User: The target is a bacterial pyrroline-5-carboxylate reductase dimerization domain-containing protein.

Target sequence: SYDDATLLKDADYVFLGTKPHDFETVAKRIRPYIQDNNRFISIMAGLPIDYIKQQLEVNQPVARIMPNTNAQVGHSVTGISFSNNFGPTAKQEVIDLVNAFGSVIEVDESHLHQVTAITGSGPAFLYHVFEQYVKAGTNLGLEKRQVEESIRNLIIGTSKMIERSDLSMEQ

Starting minibinder: MEKLFEKENKTLYKTDDGTLYKAVKYGGFEILFIPDDDDDDDDESYILMDLFAERLVELDEQQ

Model: All structures and binding effects here are computed predictions, plausible but not measured.

User: Does a mutant with I to V at position 31 and S to N at position 45 give the target a stronger predicted partner than the starting binder?

Model: Yes, a stronger predicted partner, and it becomes the working design. In the binder's helix, S45 only grazes target G17 and I43, whereas N45 rests against both and hydrogen bonds to the target's T18 backbone. On the binder's fourth strand, V31 keeps target F15 but loses L97. The longer reach of the amide may explain the gain, though neither substitution is tested alone.

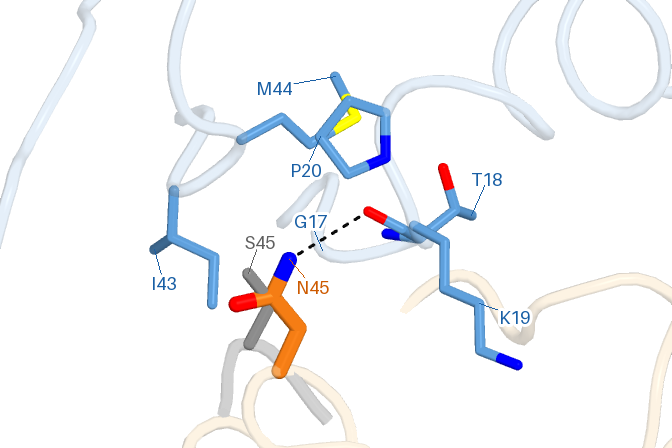
S to N at position 45 near target G17, T18 and I43, with the old side chain gray, the new one orange and target residues blue. In every panel, a dashed line is a polar contact in that particular model; some don't hold up in repeat predictions, and the text doesn't count them.

User: Briefly: D to A at position 16 and predicted binding?

Model: No appreciable predicted effect, so the working design stays. This loop position sheds a like charge near target D3 but also loses a backbone hydrogen bond to it. The two effects may cancel.

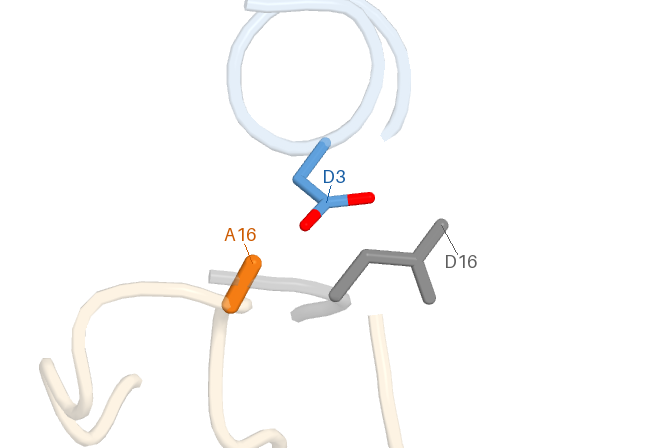
D to A at position 16 beside target D3.

User: What is your best estimate for E to G at position 30, D to E at position 36, Y to F at position 46 and L to E at position 51?

Model: They weaken binding greatly, by this estimate, and are dropped. Binder E30 pairs its backbone with target D12 and Y13, and G30 loses those hydrogen bonds. Position 36 lets go of target T18, K19 and D22, and the binder shifts. Contacts at helix positions 46 and 51 change little. Flexible glycine may loosen the strand pairing, but it cannot be singled out.

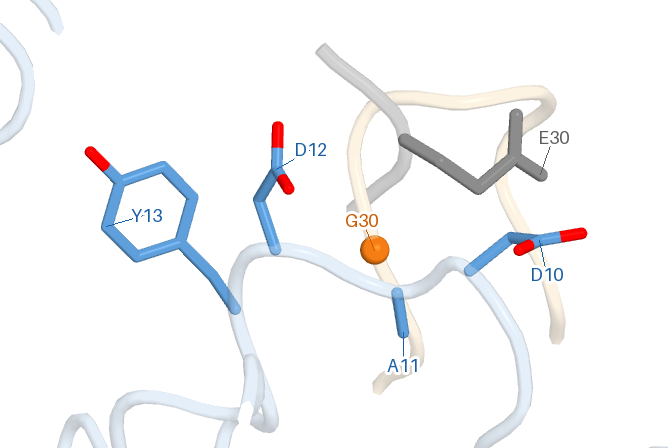
E to G at position 30 with target D10, A11, D12 and Y13.

User: True or false: Y to R at position 21, F to P at position 29, L to Q at position 48 and L to F at position 56 strengthen modelled binding.

Model: False; modelled binding gets much weaker. The binder moves, its strand position 21 loses target D4 and L7, and its helix position 48 loses target I43. Binder P29 gives up target E93, while F56 keeps the leucine's partners. Lost hydrophobic contact and a proline in a strand are both plausible causes.

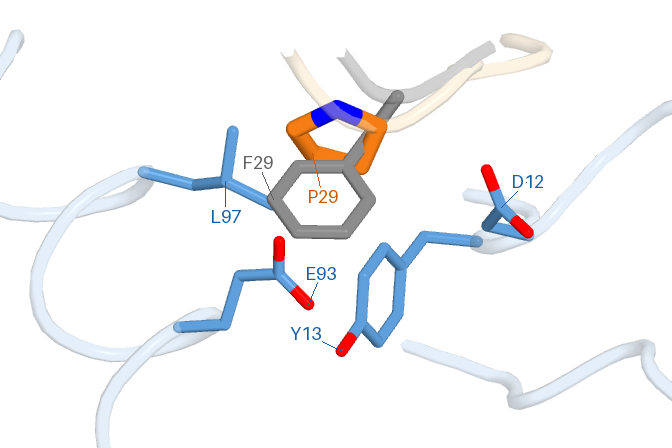
F to P at position 29 with target D12, Y13 and E93.

User: Could you check whether L to E at position 48 makes a stronger predicted partner?

Model: No, it makes a far weaker one in the prediction. Binder L48 lies against target I43, while E48 finds no lasting contact. Since this substitution comes alone, it suggests that this part of the helix needs a nonpolar side chain, a carboxylate being costly to remove from water.

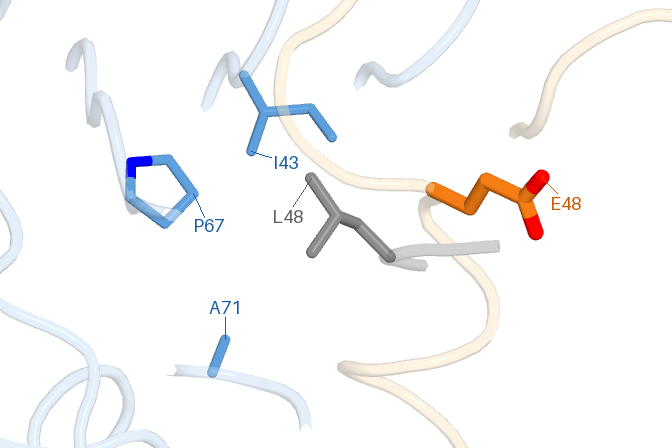
L to E at position 48 with target I43, P67 and A71.

User: Briefly: E to N at position 30, D to T at position 36, M to L at position 49, F to L at position 52, and computed binding?

Model: Computed binding improves, and this mutant is now the working design. Binder N30 keeps the strand pairing and adds a hydrogen bond to the target's D10 backbone. Binder T36 hydrogen bonds to target D22, where the aspartate brings a like charge. Both helix leucines keep hydrophobic contacts, although position 49 loses target F15. Removing acids beside an acidic surface probably helps, but the credit belongs to the group.

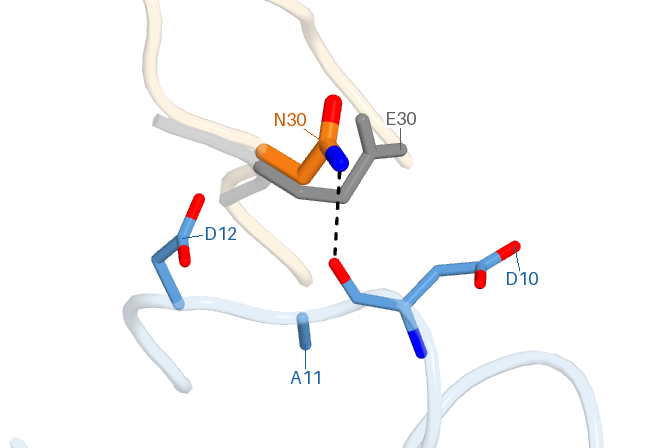
E to N at position 30 with target D10, A11 and D12.

User: Would you estimate that Y to I at position 13 and F to V at position 33 strengthen, weaken or preserve binding?

Model: They weaken it, by this estimate. Binder I13 keeps target L7 and adds Y2, but binder V33 only brushes target F15, which the phenylalanine sits against. Losing that aromatic contact may outweigh the gains.

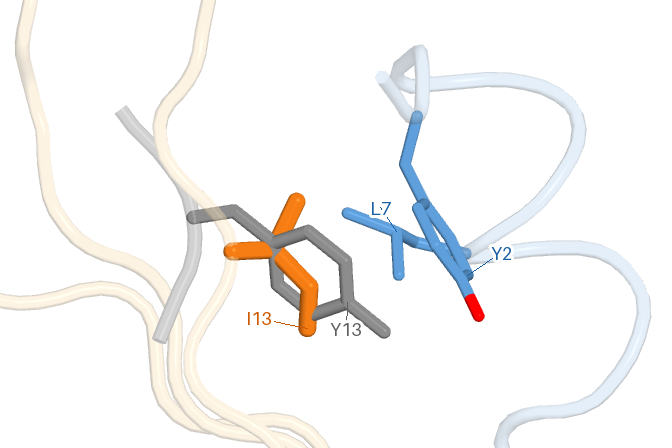
Y to I at position 13 with target Y2 and L7.

User: True or false: Y to K at position 21, L to K at position 48, L to H at position 52 and E to K at position 58 strengthen predicted binding.

Model: False; predicted binding falls sharply. Binder K21 gains a salt bridge to target D4 but loses R29. In the helix, K48 loses target P67, H52 loses target F15, and K58 gives up a faint touch on target Q72. Polar groups facing a hydrophobic patch probably cost more than the salt bridge returns.

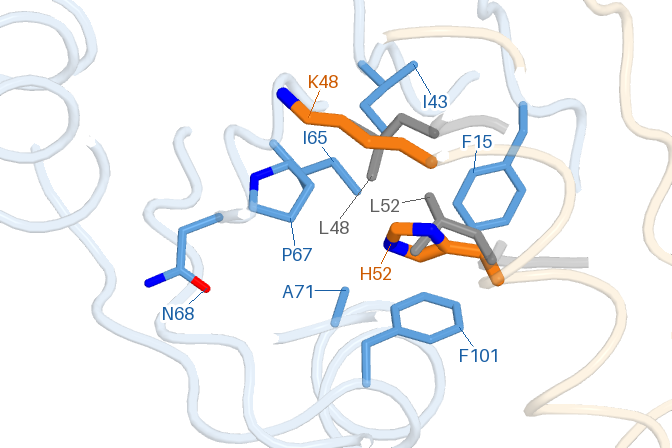
L to H at position 52 and L to K at position 48 with target F15, I43, P67 and F101.

User: Do F to M at position 33, I to A at position 34, L to F at position 52 and L to I at position 59 give a stronger modelled partner?

Model: No, a much weaker modelled partner. Binder I34 nestles among target V14, L16 and I30. Alanine loses all of that packing, plus the backbone bond to target G17. The other substituted positions keep their partners, so the shortened side chain at 34 is the likeliest cause.

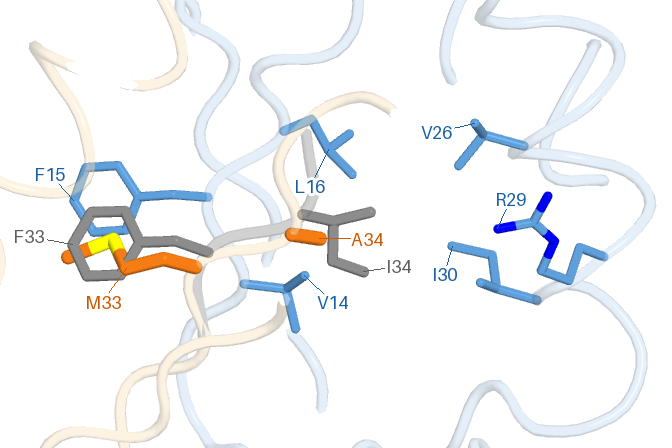
I to A at position 34 and F to M at position 33 with target V14, F15, L16 and I30.

User: Briefly: M to R at position 1, T to Y at position 36, N to Q at position 45, L to Y at position 52, and expected binding?

Model: They are expected to impair it severely. Binder R1 retains only target D3, Y36 loses the hydrogen bond to target D22, and Q45 loses the one to target T18. Binder Y52 trades target F15 for A71, perhaps because its hydroxyl suits that nonpolar patch poorly. Any of these could contribute.

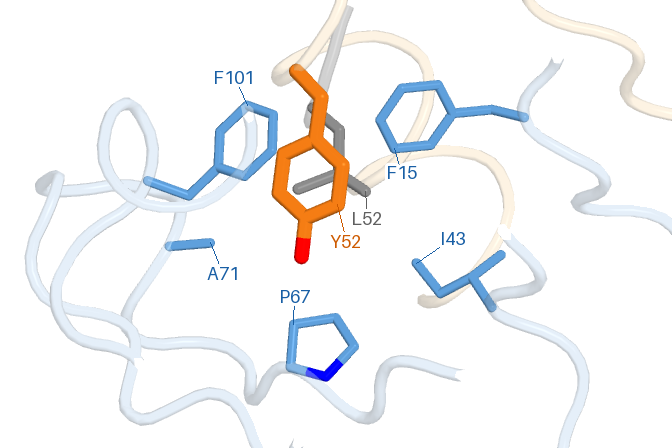
L to Y at position 52 with target F15, P67, A71 and F101.

User: What is your best estimate for L to F at position 32 and L to R at position 51?

Model: They weaken binding, by this estimate. Binder F32 keeps the backbone pairing and target L7 and L8, but loses A11 and V14. Binder R51 hydrogen bonds to target Q72 while leaving T69. A flat ring may fit the space around position 32 less well than a branched leucine.

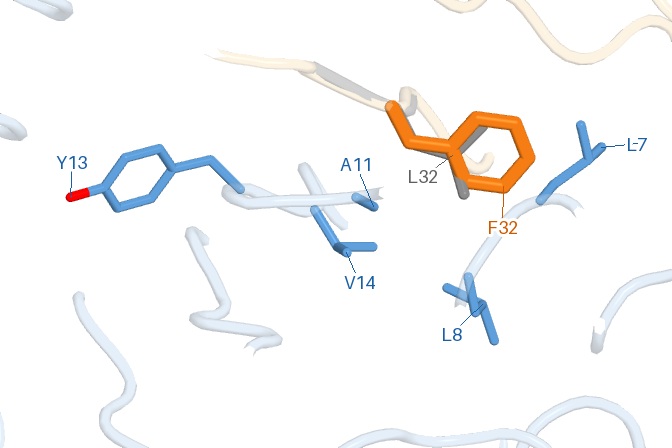
L to F at position 32 with target L7, L8, A11 and V14.

User: True or false: N to Y at position 30, D to E at position 40, N to H at position 45 and L to T at position 51 strengthen computed binding.

Model: False; computed binding gets weaker. Replacing the binder's asparagines removes their hydrogen bonds to the target backbone at D10 and T18, and H45 turns toward target K19 and P20. Binder E40 keeps the loop's salt bridge to target K19, and T51 swaps target T69 for A71. The lost amide bonds are a reasonable explanation.

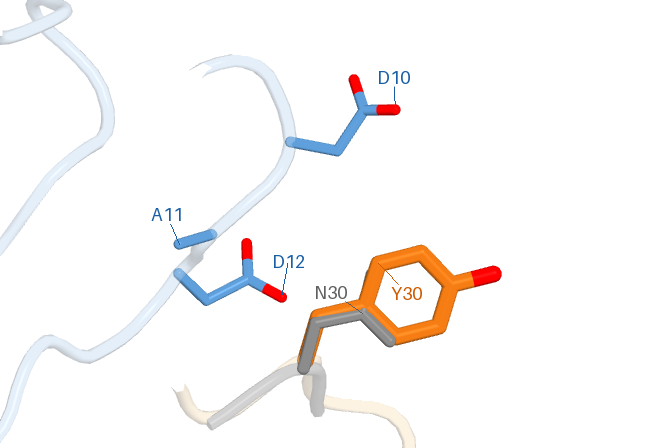
N to Y at position 30 with target D10, A11 and D12.

User: Could you check whether I to V at position 34 and R to L at position 55 give a stronger predicted partner?

Model: No, a weaker predicted partner. Binder V34 keeps its backbone pairing and target L16, but no longer reaches target V14 or I30. Binder L55 touches target A100 without arginine's hydrogen bond to that backbone, and loses target F101. Shrinking position 34 again looks costly, though either substitution could be responsible.

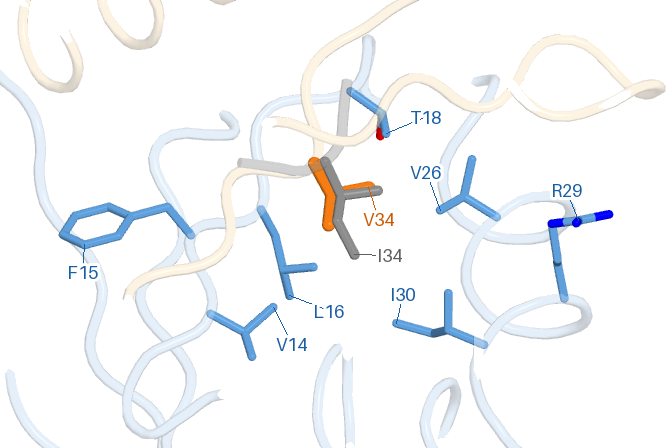
I to V at position 34 with target V14, L16 and I30.

User: Briefly: T to K at position 36, L to M at position 49, and modelled binding?

Model: No real effect on modelled binding, so neither is kept. Binder K36 lies against target T18, D22 and V26, but lacks threonine's hydrogen bond to D22. Binder M49 adds target F15 and L16, while its neighbor L52 loses F15. The gains and losses seem to balance.

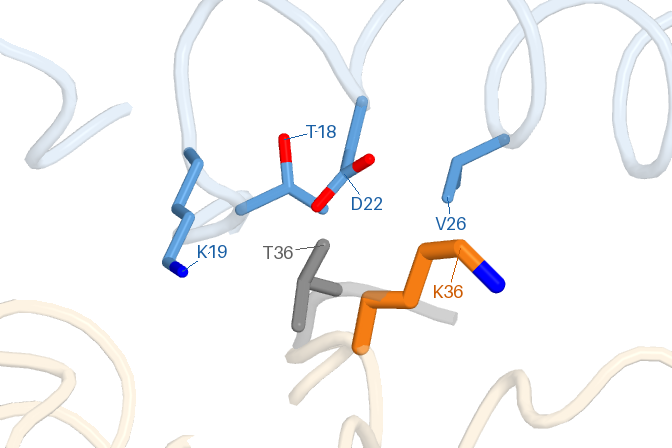
T to K at position 36 with target T18, K19, D22 and V26.

User: Would you estimate that F to L at position 29 strengthens, weakens or preserves binding?

Model: It preserves binding, by this estimate, and the working design keeps F29. Leucine meets the same target residues, D12, Y13 and E93, so this end of the strand apparently does not need an aromatic ring.

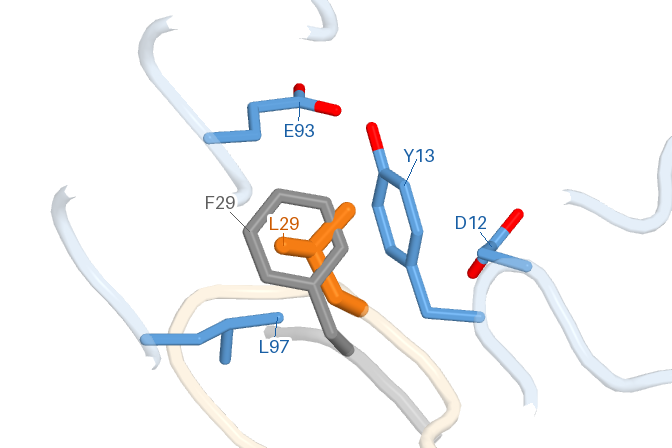
F to L at position 29 with target D12, Y13 and E93.

User: True or false: V to W at position 31 and L to Q at position 49 strengthen predicted binding.

Model: False; predicted binding gets far weaker. Binder W31 leaves target F15 for Y13 and L97. Binder Q49 hydrogen bonds to the target's G17 backbone but loses I43. Binder Y26 and I34 also lose contacts, which suggests that the bulky ring, the polar amide or both disturb the surrounding packing.

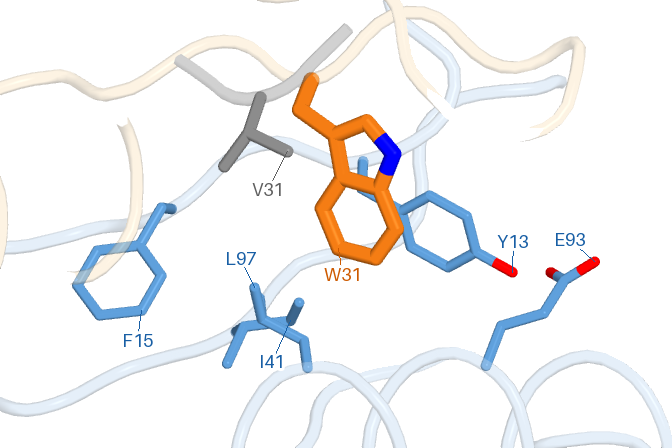
V to W at position 31 with target Y13, F15 and L97.

User: Does P to Y at position 35 give the target a stronger predicted partner?

Model: Yes, a stronger one in the prediction, and it becomes the working design. Binder P35 only skims target G17, T18 and V26, while Y35 settles against G17. Elsewhere, binder Y13, T15 and Y21 pick up target D3, R29 and I30 respectively, as some other contacts lapse. The gain may come from the new packing or from relieving the strand of proline's restricted backbone.

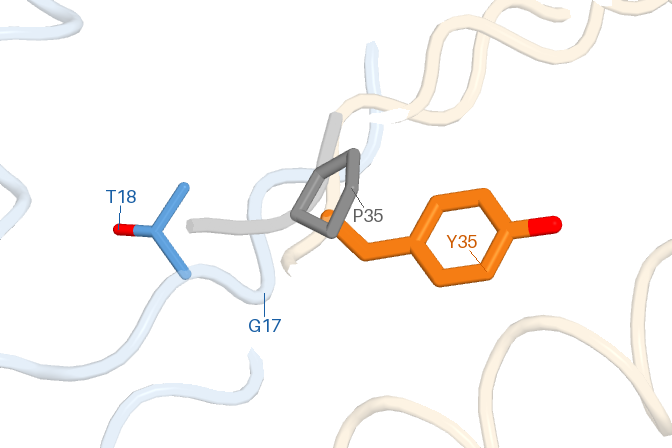
P to Y at position 35 with target G17 and T18.

User: Briefly: M to F at position 1, D to E at position 38, and computed binding?

Model: They impair computed binding and are dropped. Binder F1 adds target D4 and L7, but E38 loses the loop's salt bridge to target K19. That loss may matter, although a new bridge forms between binder D17 and target R29, so the contacts do not fully explain the result.

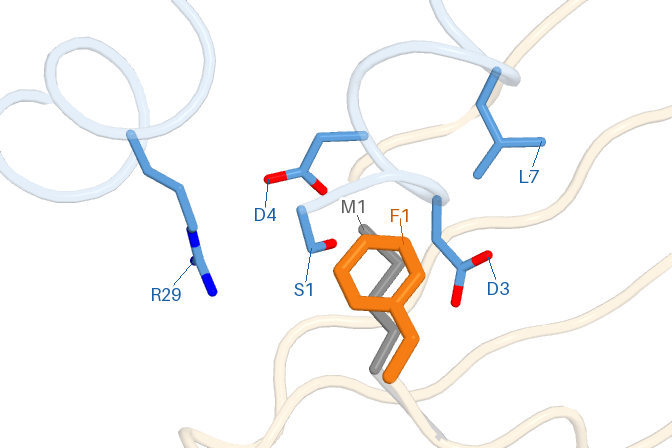
M to F at position 1 with target D3, D4 and L7.

User: Which design is best overall, and what does this target want from a binder?

Model: The best is the current working design: MEKLFEKENKTLYKTDDGTLYKAVKYGGFNVLFIYTDDDDDDDENYILLDLLAERLVELDEQQ

It carries E to N at position 30, I to V at position 31, P to Y at position 35, D to T at position 36, S to N at position 45, M to L at position 49 and F to L at position 52. It is predicted to bind far better than the starting binder, with a confidently modelled interface.

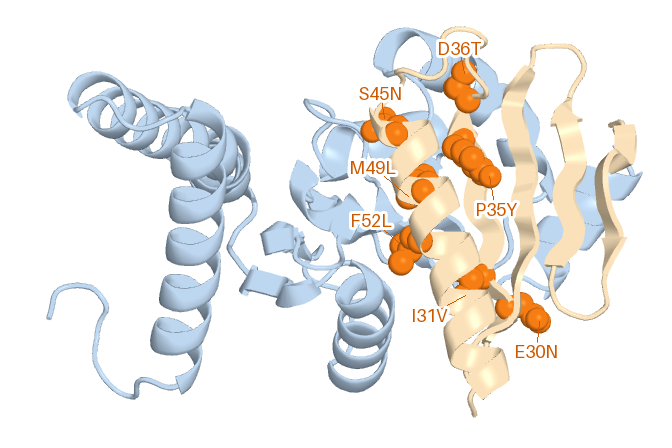
The whole final complex, with the target pale blue, the binder pale orange and side chains that differ from the start as orange spheres.

The predictions favor a binder strand whose positions 30, 32 and 34 pair with the target backbone between D12 and G17. They favor leucine at 32 and isoleucine at 34 for hydrophobic packing, with a compact residue at 31 and phenylalanine at 33 against target F15. Tyrosine does better than proline at 35, and position 29 accepts leucine or phenylalanine.

On the binder's helix, they favor nonpolar side chains at 48, 49 and 52, covering target F15, I43, P67 and F101. Around that core, the better designs have asparagine at 30 and 45, a nonacidic residue at 36, aspartate at 38 for target K19, and arginine at 55 to bond with the target backbone.

Most of these preferences are inferred from grouped substitutions, so the clearest warning is against glutamate at 48. The predictions also discourage other polar residues on that helix face, glycine or proline in the pairing strand, large rings at 31 or 32, and a smaller side chain at 34.